The target is a class IV adenylate cyclase from Methanomicrobia, or possibly one domain of it: MIEVEVKARAPPDLEQRILALGASPLAVETHRDIYLNGLPCDRDFARTDEALRIRIKEQGAFLTYKGPKLDSLSKSRQEITVQVDDPSAAEALLSSLGFVRSMEVRKVRRKYRLGDLVIALDQVEGLGSFVEVEVMALPADWEGRRQEVLDLLSRLGAEEHIRASYLELMLQRKS

The starting binder is a 112-residue nanobody: EVQLVESGGGLVQAGGSLRLSCVASGITISNDVLAWYRQPPGNERDWVATILSRLLFYADSVKGRFTVSRDNAKNTLYLQMNSLEPEDTATYYCWDLDNDIWGQGTLVTVSS

Modelled complex:
Amino acid sequence: MIEVEVKARAPPDLEQRILALGASPLAVETHRDIYLNGLPCDRDFARTDEALRIRIKEQGAFLTYKGPKLDSLSKSRQEITVQVDDPSAAEALLSSLGFVRSMEVRKVRRKYRLGDLVIALDQVEGLGSFVEVEVMALPADWEGRRQEVLDLLSRLGAEEHIRASYLELMLQRKS
Amino acid sequence: EVQLVESGGGLVQAGGSLRLSCVASGITISNDVLAWYRQPPGNERDWVATILSRLLFYADSVKGRFTVSRDNAKNTLYLQMNSLEPEDTATYYCWDLDNDIWGQGTLVTVSS
């Protein structure tokens, strides 16, 4: 199974429209994402296509590593997540190992289910409103499922597709 | 004049079946996002089903019993209702999300 994910800018009335289609609320989460990077002369995650993040949310704090894409046909990455009791101590440990804080991203995420789709409406501090839609697909069917998600977003007025991560968008805004 | 007209409601015994139709005039609905809602007596409208292109979505209470479909040649939306229960008693409305137009409704009564 492949995870198909599309991100776009969210128009102002998107929540009302997805509810009218039958979407049901799953969760509201507040994320404080602390991104770390290696030292430039050793391990620069922008060059290696990696990410290291401490996410603080209502359910706890989580340390996640995301590896580079596994192949050219898949959007899959290795993801390793552990829950940590003390995010400040976790950051200090990573700093002692040579990682440095590169950016903080804060958002409120409202999650909905619509059929087999998961829809996240994000209000990202400093960047505005976004929608992400996810669906699981068979390897042979993922392009068709992606097109269905794109068609849904277009009909909902969310036509500005975004390939950049929130981290990348935050870094672009500062440059 | 643009309108949606529902038909096919009536009285049916529990366990029975009905097929509702929603005929559009003044607009073409072949590519529109369309939905069925129902309003039980004395209650607010509840979502039943949505059709968007090939995507079909159903409320949990009707999954496996109801099927939404569209006949583009007849400019008509259908709701096939099987294994009807008394709790399905309601006025059923069709809705065109793209044009924001509601039909007048058709009453379904399911007797025990």
């Amino acid at each position: 199974m492949i995870e198909v994910e599309v991100k776009a800018r969210a128009p102002p009335d998107l929540e009302q429209r997805i509810l009218a289609l039958g979407a049901s609320p799953l969760a509201v989460e507040t994320h404080r994402d602390i991104y770390l990077n290696g030292l430039p002369c050793d391990r620069d995650f922008a060059r290696t296509d990696e990410a290291l993040r401490i996410r603080i949310k209502e359910q706890g704090a989580f340390l996640t590593y995301k590896g580079p894409k596994l192949d050219s046909l898949s959007k899959s990455r290795q993801e390793i997540t552990v829950q940590v009791d003390d995010p400040s101590a976790a950051e200090a440990l990573l700093s002692s190992l040579g990682f440095v804080r590169s950016m903080e991203v804060r958002k409120v995420r409202r999650k909905y289910r619509l059929g087999d789709l998961v829809i996240a409406l994000d209000q990202v501090e400093g960047l505005g409103s976004f929608v992400e839609v996810e669906v699981m697909a068979l390897p042979a069917d993922w392009e068709g499922r992606r097109q269905e998600v794109l068609d849904l977003l277009s009909r909902l007025g969310a036509e500005e597709h975004i390939r950049a991560s929130y981290l990348e968008l935050m870094l672009q805004r500062k440059s | 004049e643009v309108q949606l007209v529902e038909s096919g409601g009536g009285l049916v015994q529990a366990g029975g079946s009905l097929r509702l139709s929603c005929v559009a005039s003044g607009i073409t609905i072949s590519n529109d996002v369309l939905a069925w809602y129902r309003q039980p007596p004395g209650n607010e409208r509840d979502w039943v089903a949505t059709i968007l292109s090939r995507l079909l979505f159903y409320a949990d209470s009707v999954k496996g019993r109801f099927t939404v479909s569209r006949d583009n040649a007849k400019n008509t939306l259908y709701l096939q209702m099987n294994s009807l229960e008394p709790e399905d008693t309601a006025t059923y409305y069709c809705w065109d999300l793209d044009n924001d137009i509601w039909g007048q409704g058709t009453l379904v009564t399911v007797s025990s």

Numbering runs sequentially along each chain and follows no antibody scheme. Structures and binding outcomes alike are in silico predictions from a model of the interface, and none is measured.

The site on the target has three parts. One helix carries Ala20 and Leu21, with Gly22 just beyond it. Another carries Leu152 between the charged Glu148 and Arg155. Nearby lie the strand residues Leu114 and Leu117, with Gly115 in the loop between them.

In the starting binder, Tyr37 hydrogen-bonds to the backbone of target Ala20, while Trp47 and Thr50 do the same at Leu21. From CDR3, Trp95 and Leu97 cover those two target residues. In CDR2, Leu52 meets target Leu152, Arg54 and Leu55 meet Glu148, and Phe57 lies over Leu114 and Gly115. Binder Asn31, Val33 and Asp98 gather around target Arg155. Each variant is made from, and compared with, the best design so far, called the template.

## Variant 1

Phe57Leu is a far poorer predicted binder. The template's aromatic ring covers target Leu114 and Gly115, whereas the variant cannot be placed reliably on the target. Glycine leaves the backbone exposed, and a flat ring probably fits that surface better than a branched leucine does.

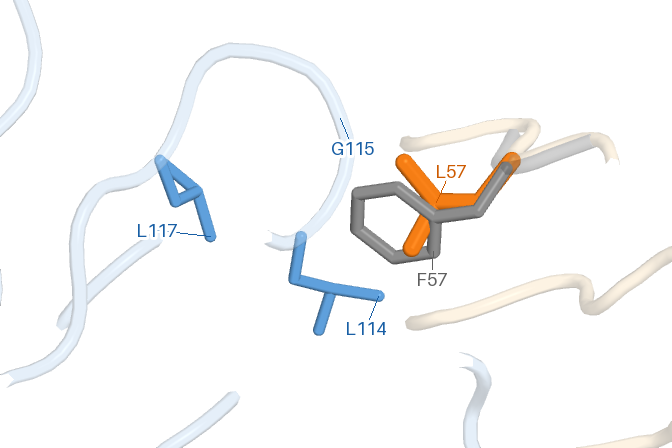
Phe57Leu is laid onto the template's pose beside target Leu114, Gly115 and Leu117, with the old side chain gray, the new one orange and target residues blue. Throughout, dashed lines are the polar contacts of just the one model drawn; the description keeps to bonds found in a majority of the models.

## Variant 2

Thr50Ser + Leu97Val is predicted to be tolerated, with about the same affinity. Serine keeps the hydrogen bond to the backbone of target Leu21 but loses threonine's packing there. Val97 only grazes target Arg17 and Leu21, where leucine rests against Leu21. Binder Val33 gains contact with Leu21, which may compensate. The template stays as it is.

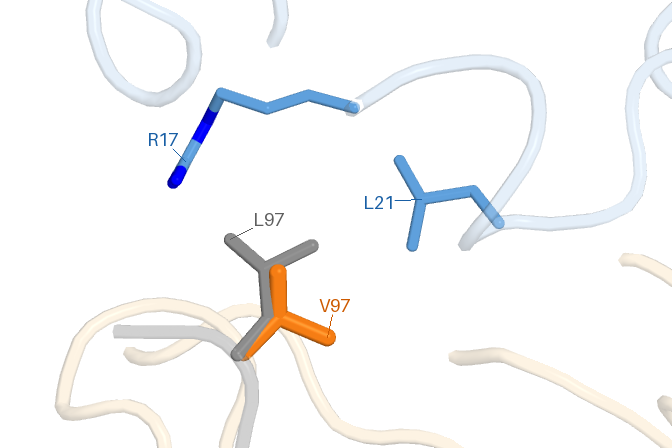
Leu97Val is shown with target Arg17 and Leu21.

## Variant 3

With Leu55Lys, predicted affinity decreases sharply. Leucine lies against target Glu148, so a lysine might seem to offer a salt bridge, but no dependable pose emerges. The position may need nonpolar contact with the glutamate's carbon chain more than an opposite charge.

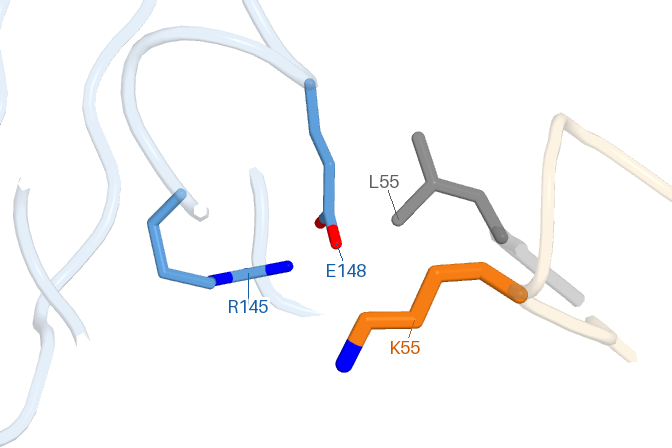
Leu55Lys is shown with target Arg145 and Glu148.

## Variant 4

Val33Trp is computed to be strongly unfavorable. The small CDR1 valine sits against target Arg155, and with tryptophan the model finds no convincing complex. The indole is plausibly too large for the space.

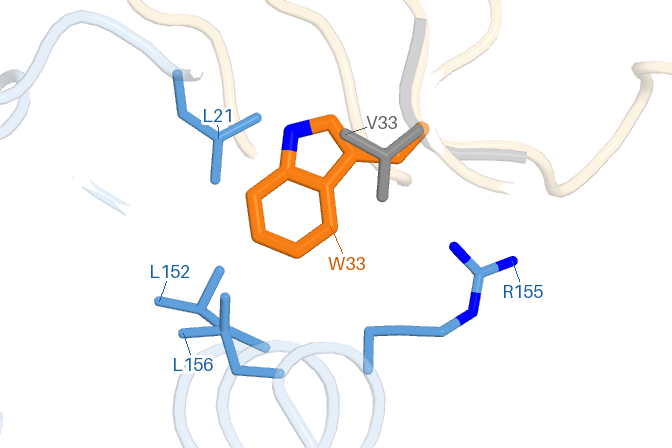
Val33Trp appears among target Leu21, Leu152, Arg155 and Leu156.

## Variant 5

Leu55Met is a better predicted binder and becomes the template. Methionine rests on target Glu148 just as leucine does, so that contact alone does not explain the gain. An unbranched, flexible side chain may settle more easily against the helix while staying nonpolar.

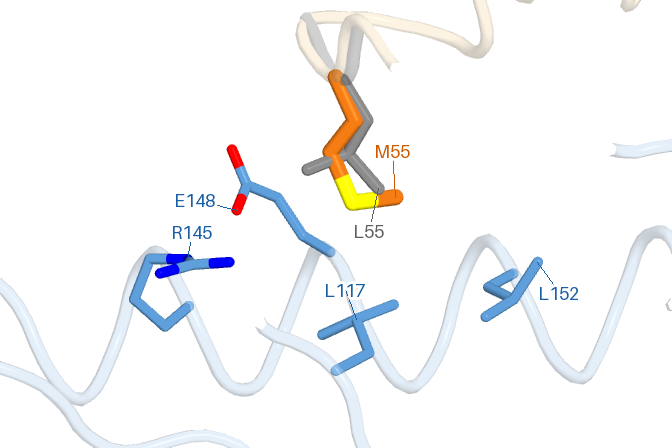
Leu55Met is shown with target Leu117, Arg145, Glu148 and Leu152.

## Variant 6

Leu52Ile + Phe57Leu + Leu97Val is predicted to be severely damaging. The binder moves to another surface. Residue 52 trades target Leu21, Leu152 and Arg155 for Arg106, Lys107 and Glu125. Residue 57 leaves target Leu114, Gly115 and Leu117 for Val108 and Gln123, and residue 97 leaves Leu21 for Thr30. Phe57Leu is the natural suspect after variant 1, though the three effects are not separated here.

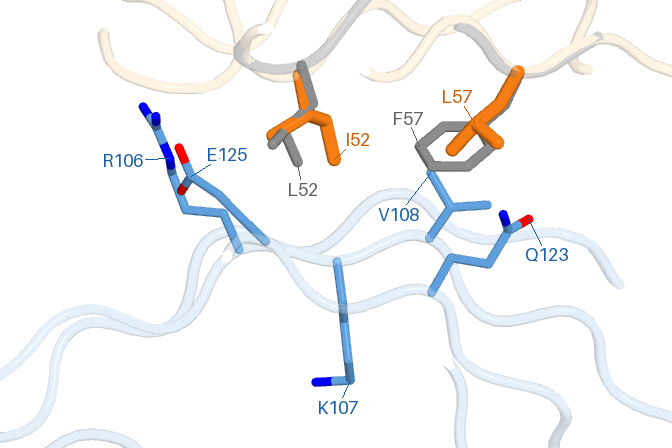
Leu52Ile and Phe57Leu are shown with the old binder laid onto the new pose, near target Arg106, Lys107, Val108, Gln123 and Glu125.

## Variant 7

Val33Phe + Arg54Ser brings a large decrease in predicted affinity. In the template, Val33 contacts target Arg155, while Arg54 only brushes Gly144 and Glu148. The variant has no reliable placement. Another aromatic at position 33 again suggests crowding, although losing the arginine could contribute.

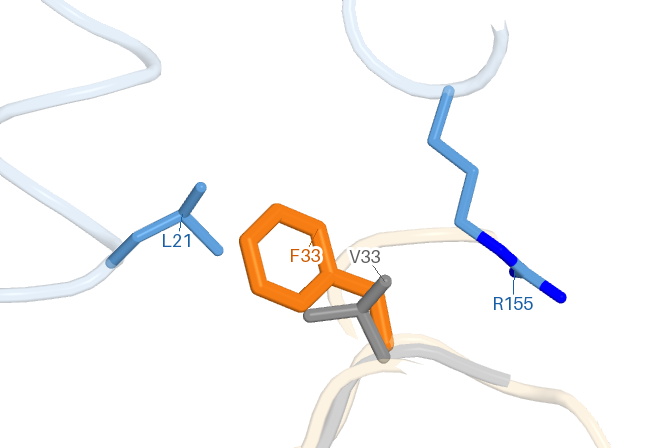
Val33Phe is laid onto the template's pose beside target Leu21 and Arg155.

## Variant 8

Asn31Asp + Val33Thr + Leu97Met is computed to be favorable, and all three mutations enter the template. Residue 31 keeps its backbone hydrogen bond to target Arg155. Thr33 touches target Leu21 and Arg155 only lightly, where valine packs against Arg155, and Met97 takes over leucine's contact with Leu21. Elsewhere, binder Asp60 gains a salt bridge to target Arg113. A negative charge near Arg155 and a more adaptable chain over Leu21 could both help, but no single mutation can be credited.

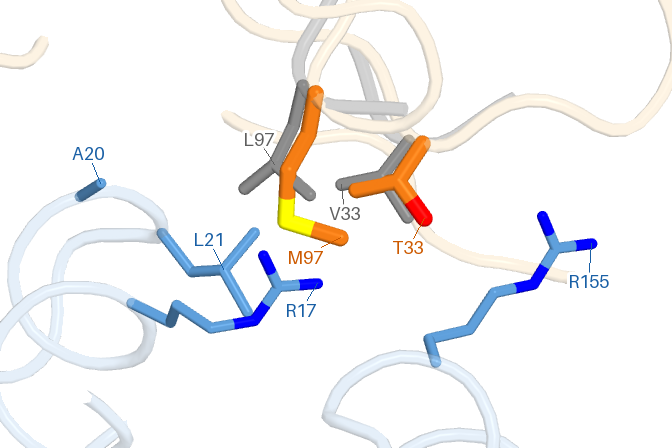
Leu97Met and Val33Thr are shown with target Arg17, Ala20, Leu21 and Arg155.

## Variant 9

Leu52Asn + Phe57Trp makes a much poorer predicted binder. Template Leu52 sits among target Leu21, Leu152 and Arg155, and Phe57 spans Leu114, Gly115 and Leu117. The variant yields no trustworthy pose. A polar amide among leucines, an oversized ring, or both could be responsible.

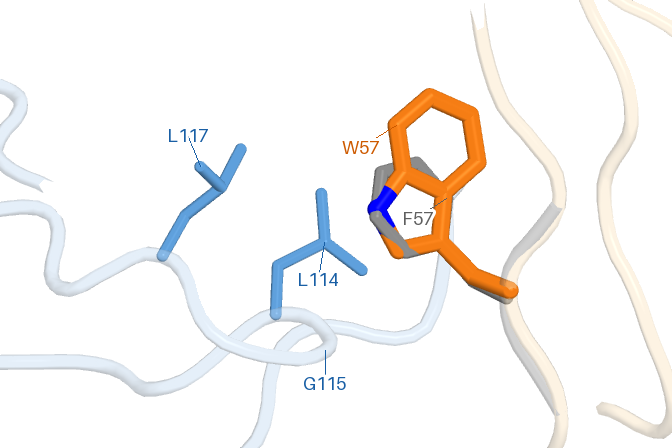
Phe57Trp is laid onto the template's pose beside target Leu114, Gly115 and Leu117.

## Variant 10

For Asp31Tyr + Phe57Leu, predicted affinity decreases steeply. Tyr31 retains the backbone hydrogen bond to target Arg155, and Leu57 still reaches Leu114 and Gly115 but misses Leu117. Binder Leu52 loses target Leu21 and Arg155, and Met55 loses Glu148. Binder Thr33 gains packing against Leu21, while Arg54 forms a salt bridge with target Asp141 but also nears the like-charged Arg145. The pattern suggests that CDR2 is less well seated.

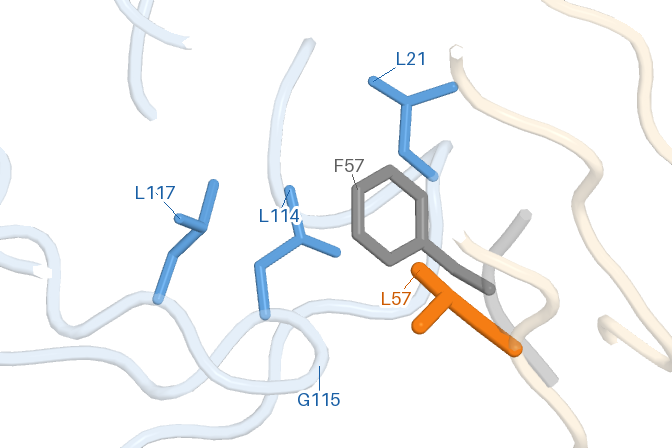
Phe57Leu is shown with target Leu21, Leu114, Gly115 and Leu117.

## Variant 11

Thr33Ile + Leu52Ile + Phe57Met is computed to be highly unfavorable. The binder leaves its site for the surface seen in variant 6. Ile33 now meets target Arg32 and Arg106, Ile52 meets Arg106, Lys107 and Glu125, and Met57 meets Val108 and Gln123. Both relocated variants combine Leu52Ile with loss of Phe57, so they cannot show which change drives the move.

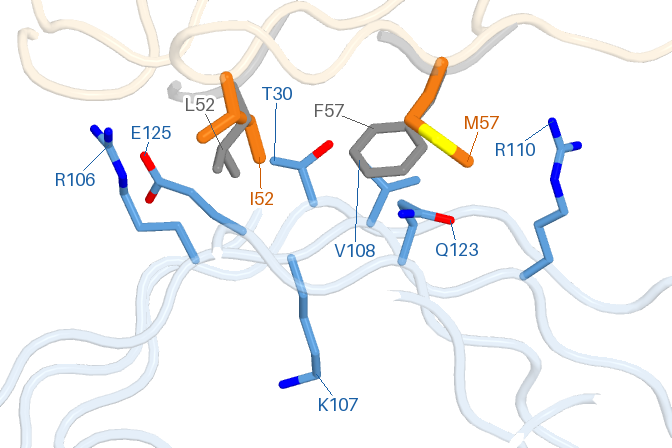
Leu52Ile and Phe57Met are shown with the old binder laid onto the new pose, near target Arg106, Lys107, Val108, Gln123 and Glu125.

## Variant 12

Phe57Tyr is predicted to be very damaging. Only a hydroxyl is added to the ring that covers target Leu114, Gly115 and Leu117, yet the model no longer settles on a pose. The patch may offer that group neither room nor a hydrogen-bond partner.

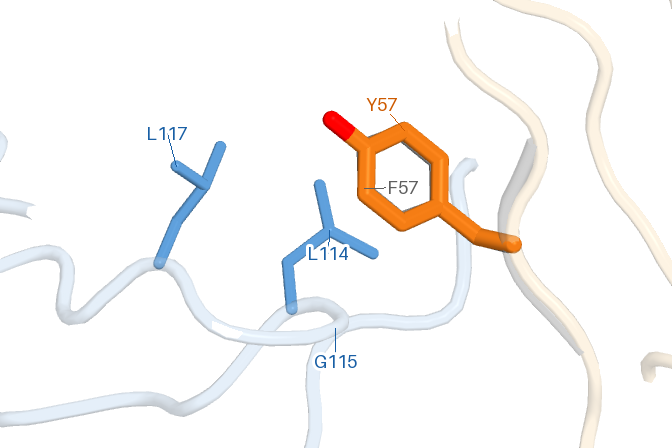
Phe57Tyr is laid onto the template's pose beside target Leu114, Gly115 and Leu117.

## Variant 13

Met55Ile + Phe57Ile is a far poorer predicted binder. Template Met55 lies along target Glu148 and Leu152, with Phe57 on its usual patch, while the variant's placement is uncertain. Both replacements are hydrophobic, which suggests that shape matters at one or both positions.

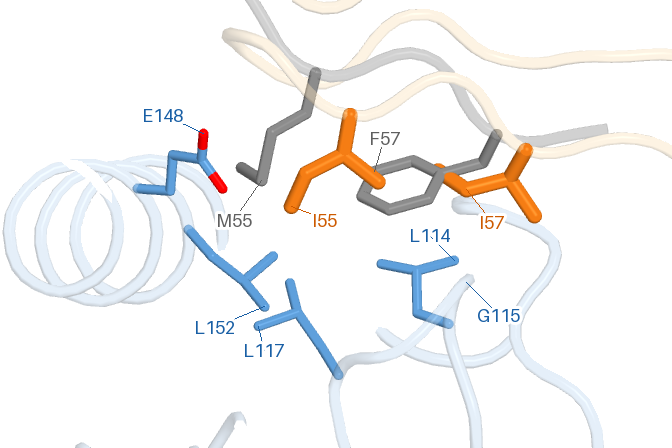
Phe57Ile and Met55Ile are shown with target Leu114, Gly115, Leu117, Glu148 and Leu152.

## Variant 14

Met55Tyr greatly decreases predicted affinity. Methionine fits against target Glu148 and Leu152, but tyrosine gives no credible complex. Taken with the lysine result, this suggests that position 55 suits a pliable nonpolar chain better than a charge or a bulky ring.

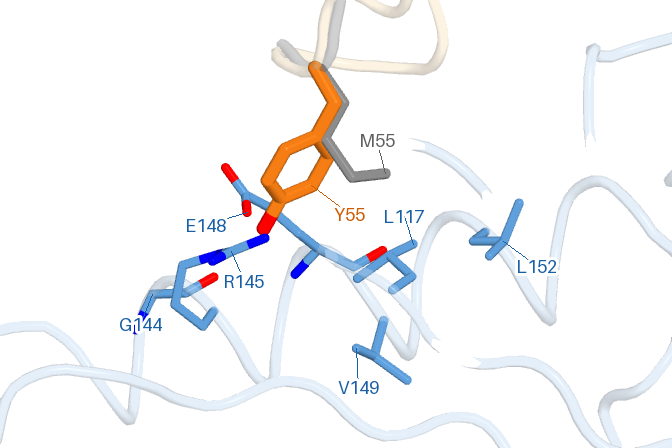
Met55Tyr is laid onto the template's pose near target Leu117, Arg145, Glu148, Val149 and Leu152.

## Variant 15

Thr50Asp is computed to be strongly unfavorable. Threonine both packs against target Leu21 and hydrogen-bonds to its backbone, and the aspartate variant cannot be positioned with confidence. Helix ends of this kind expose carbonyl oxygens. The hydroxyl of threonine or serine can donate a hydrogen bond to them, whereas a carboxylate would probably be repelled.

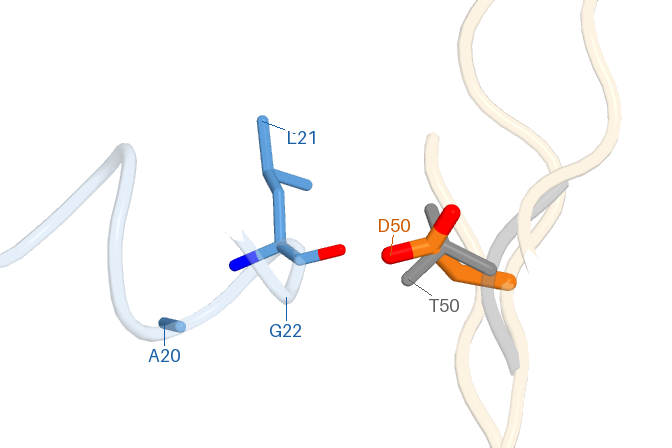
Thr50Asp is laid onto the template's pose beside target Ala20, Leu21 and Gly22.

## Variant 16

With Leu52Ile + Ser53Gly, predicted affinity increases, and the pair joins the template. Ile52 keeps target Leu152 and Arg155 and exchanges Leu21 for Leu156. Gly53 gives up serine's hydrogen bond to target Asp151 and only skims Asp151 and Arg155. Binder Asp31 gains a salt bridge to Arg155 as Asp98 loses one, while Thr33 packs against target Leu21 and Met55 reaches Leu117.

Glycine may let CDR2 settle more closely, but neither mutation is tested alone. Ile52 is evidently compatible with this site in this context, which points toward the loss of Phe57 as the trouble in variants 6 and 11.

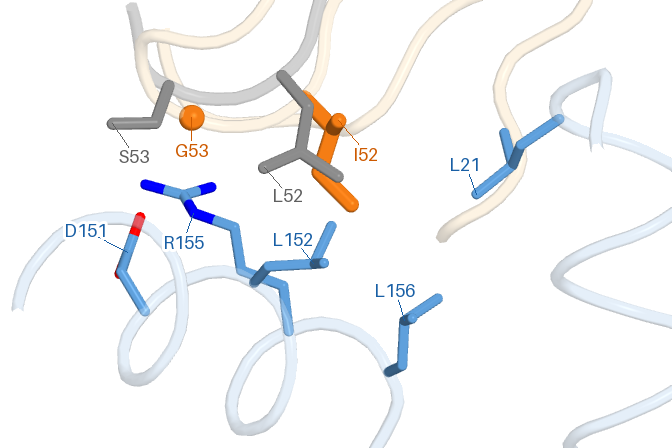
Leu52Ile and Ser53Gly are shown with target Leu21, Asp151, Leu152, Arg155 and Leu156.

## Variant 17

Phe57Met is predicted to be severely damaging, and the template is retained. Methionine keeps target Leu114 and Gly115 but loses Leu117, and the pose shifts. Binder Asp31 loses its salt bridge to target Arg155, and Ile52 parts from Arg155 and Leu156. The phenyl ring thus appears to position residues well beyond its own patch.

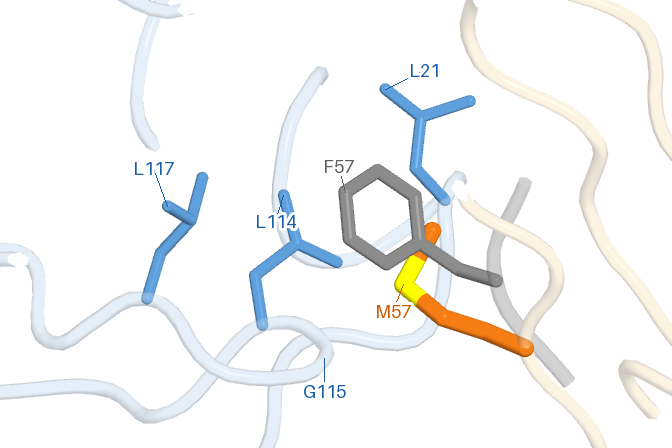
Phe57Met is shown with target Leu21, Leu114, Gly115 and Leu117.

## The final design

The best design overall is variant 16: EVQLVESGGGLVQAGGSLRLSCVASGITISDDTLAWYRQPPGNERDWVATIIGRMLFYADSVKGRFTVSRDNAKNTLYLQMNSLEPEDTATYYCWDMDNDIWGQGTLVTVSS

It carries Asn31Asp + Val33Thr + Leu52Ile + Ser53Gly + Leu55Met + Leu97Met. It is a far better predicted binder than the starting nanobody, and its interface is modelled with confidence.

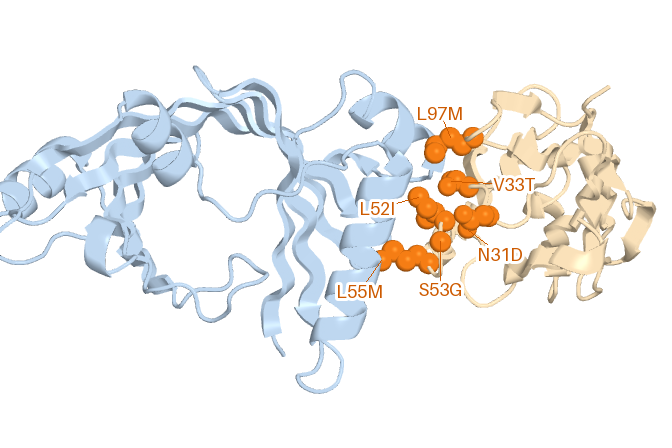
The whole final complex is shown with the target pale blue, the binder pale orange and the side chains that differ from the start as orange spheres.

## What this target wants

The predictions most clearly favor phenylalanine at binder position 57, over target Leu114, Gly115 and Leu117. Every variant that replaces it fares far worse, including single changes to leucine, tyrosine and methionine.

Around target Ala20 and Leu21, the favored designs keep backbone hydrogen bonds from binder Tyr37, Trp47 and a small hydroxyl residue at 50, with nonpolar cover from Trp95 and Met97. Along the other helix, the predictions favor methionine at 55 and an aliphatic residue at 52, best seen as isoleucine beside Gly53. A small residue at 33 and an aspartate at 31, paired with target Arg155, complete the interface, although their gains come only in combination with other mutations.

The predictions argue against aromatics at 33, aspartate at 50, and lysine or tyrosine at 55. Close nonpolar fit seems to matter most, and a nearby charge on the target is not reason enough to put its opposite in a packing position.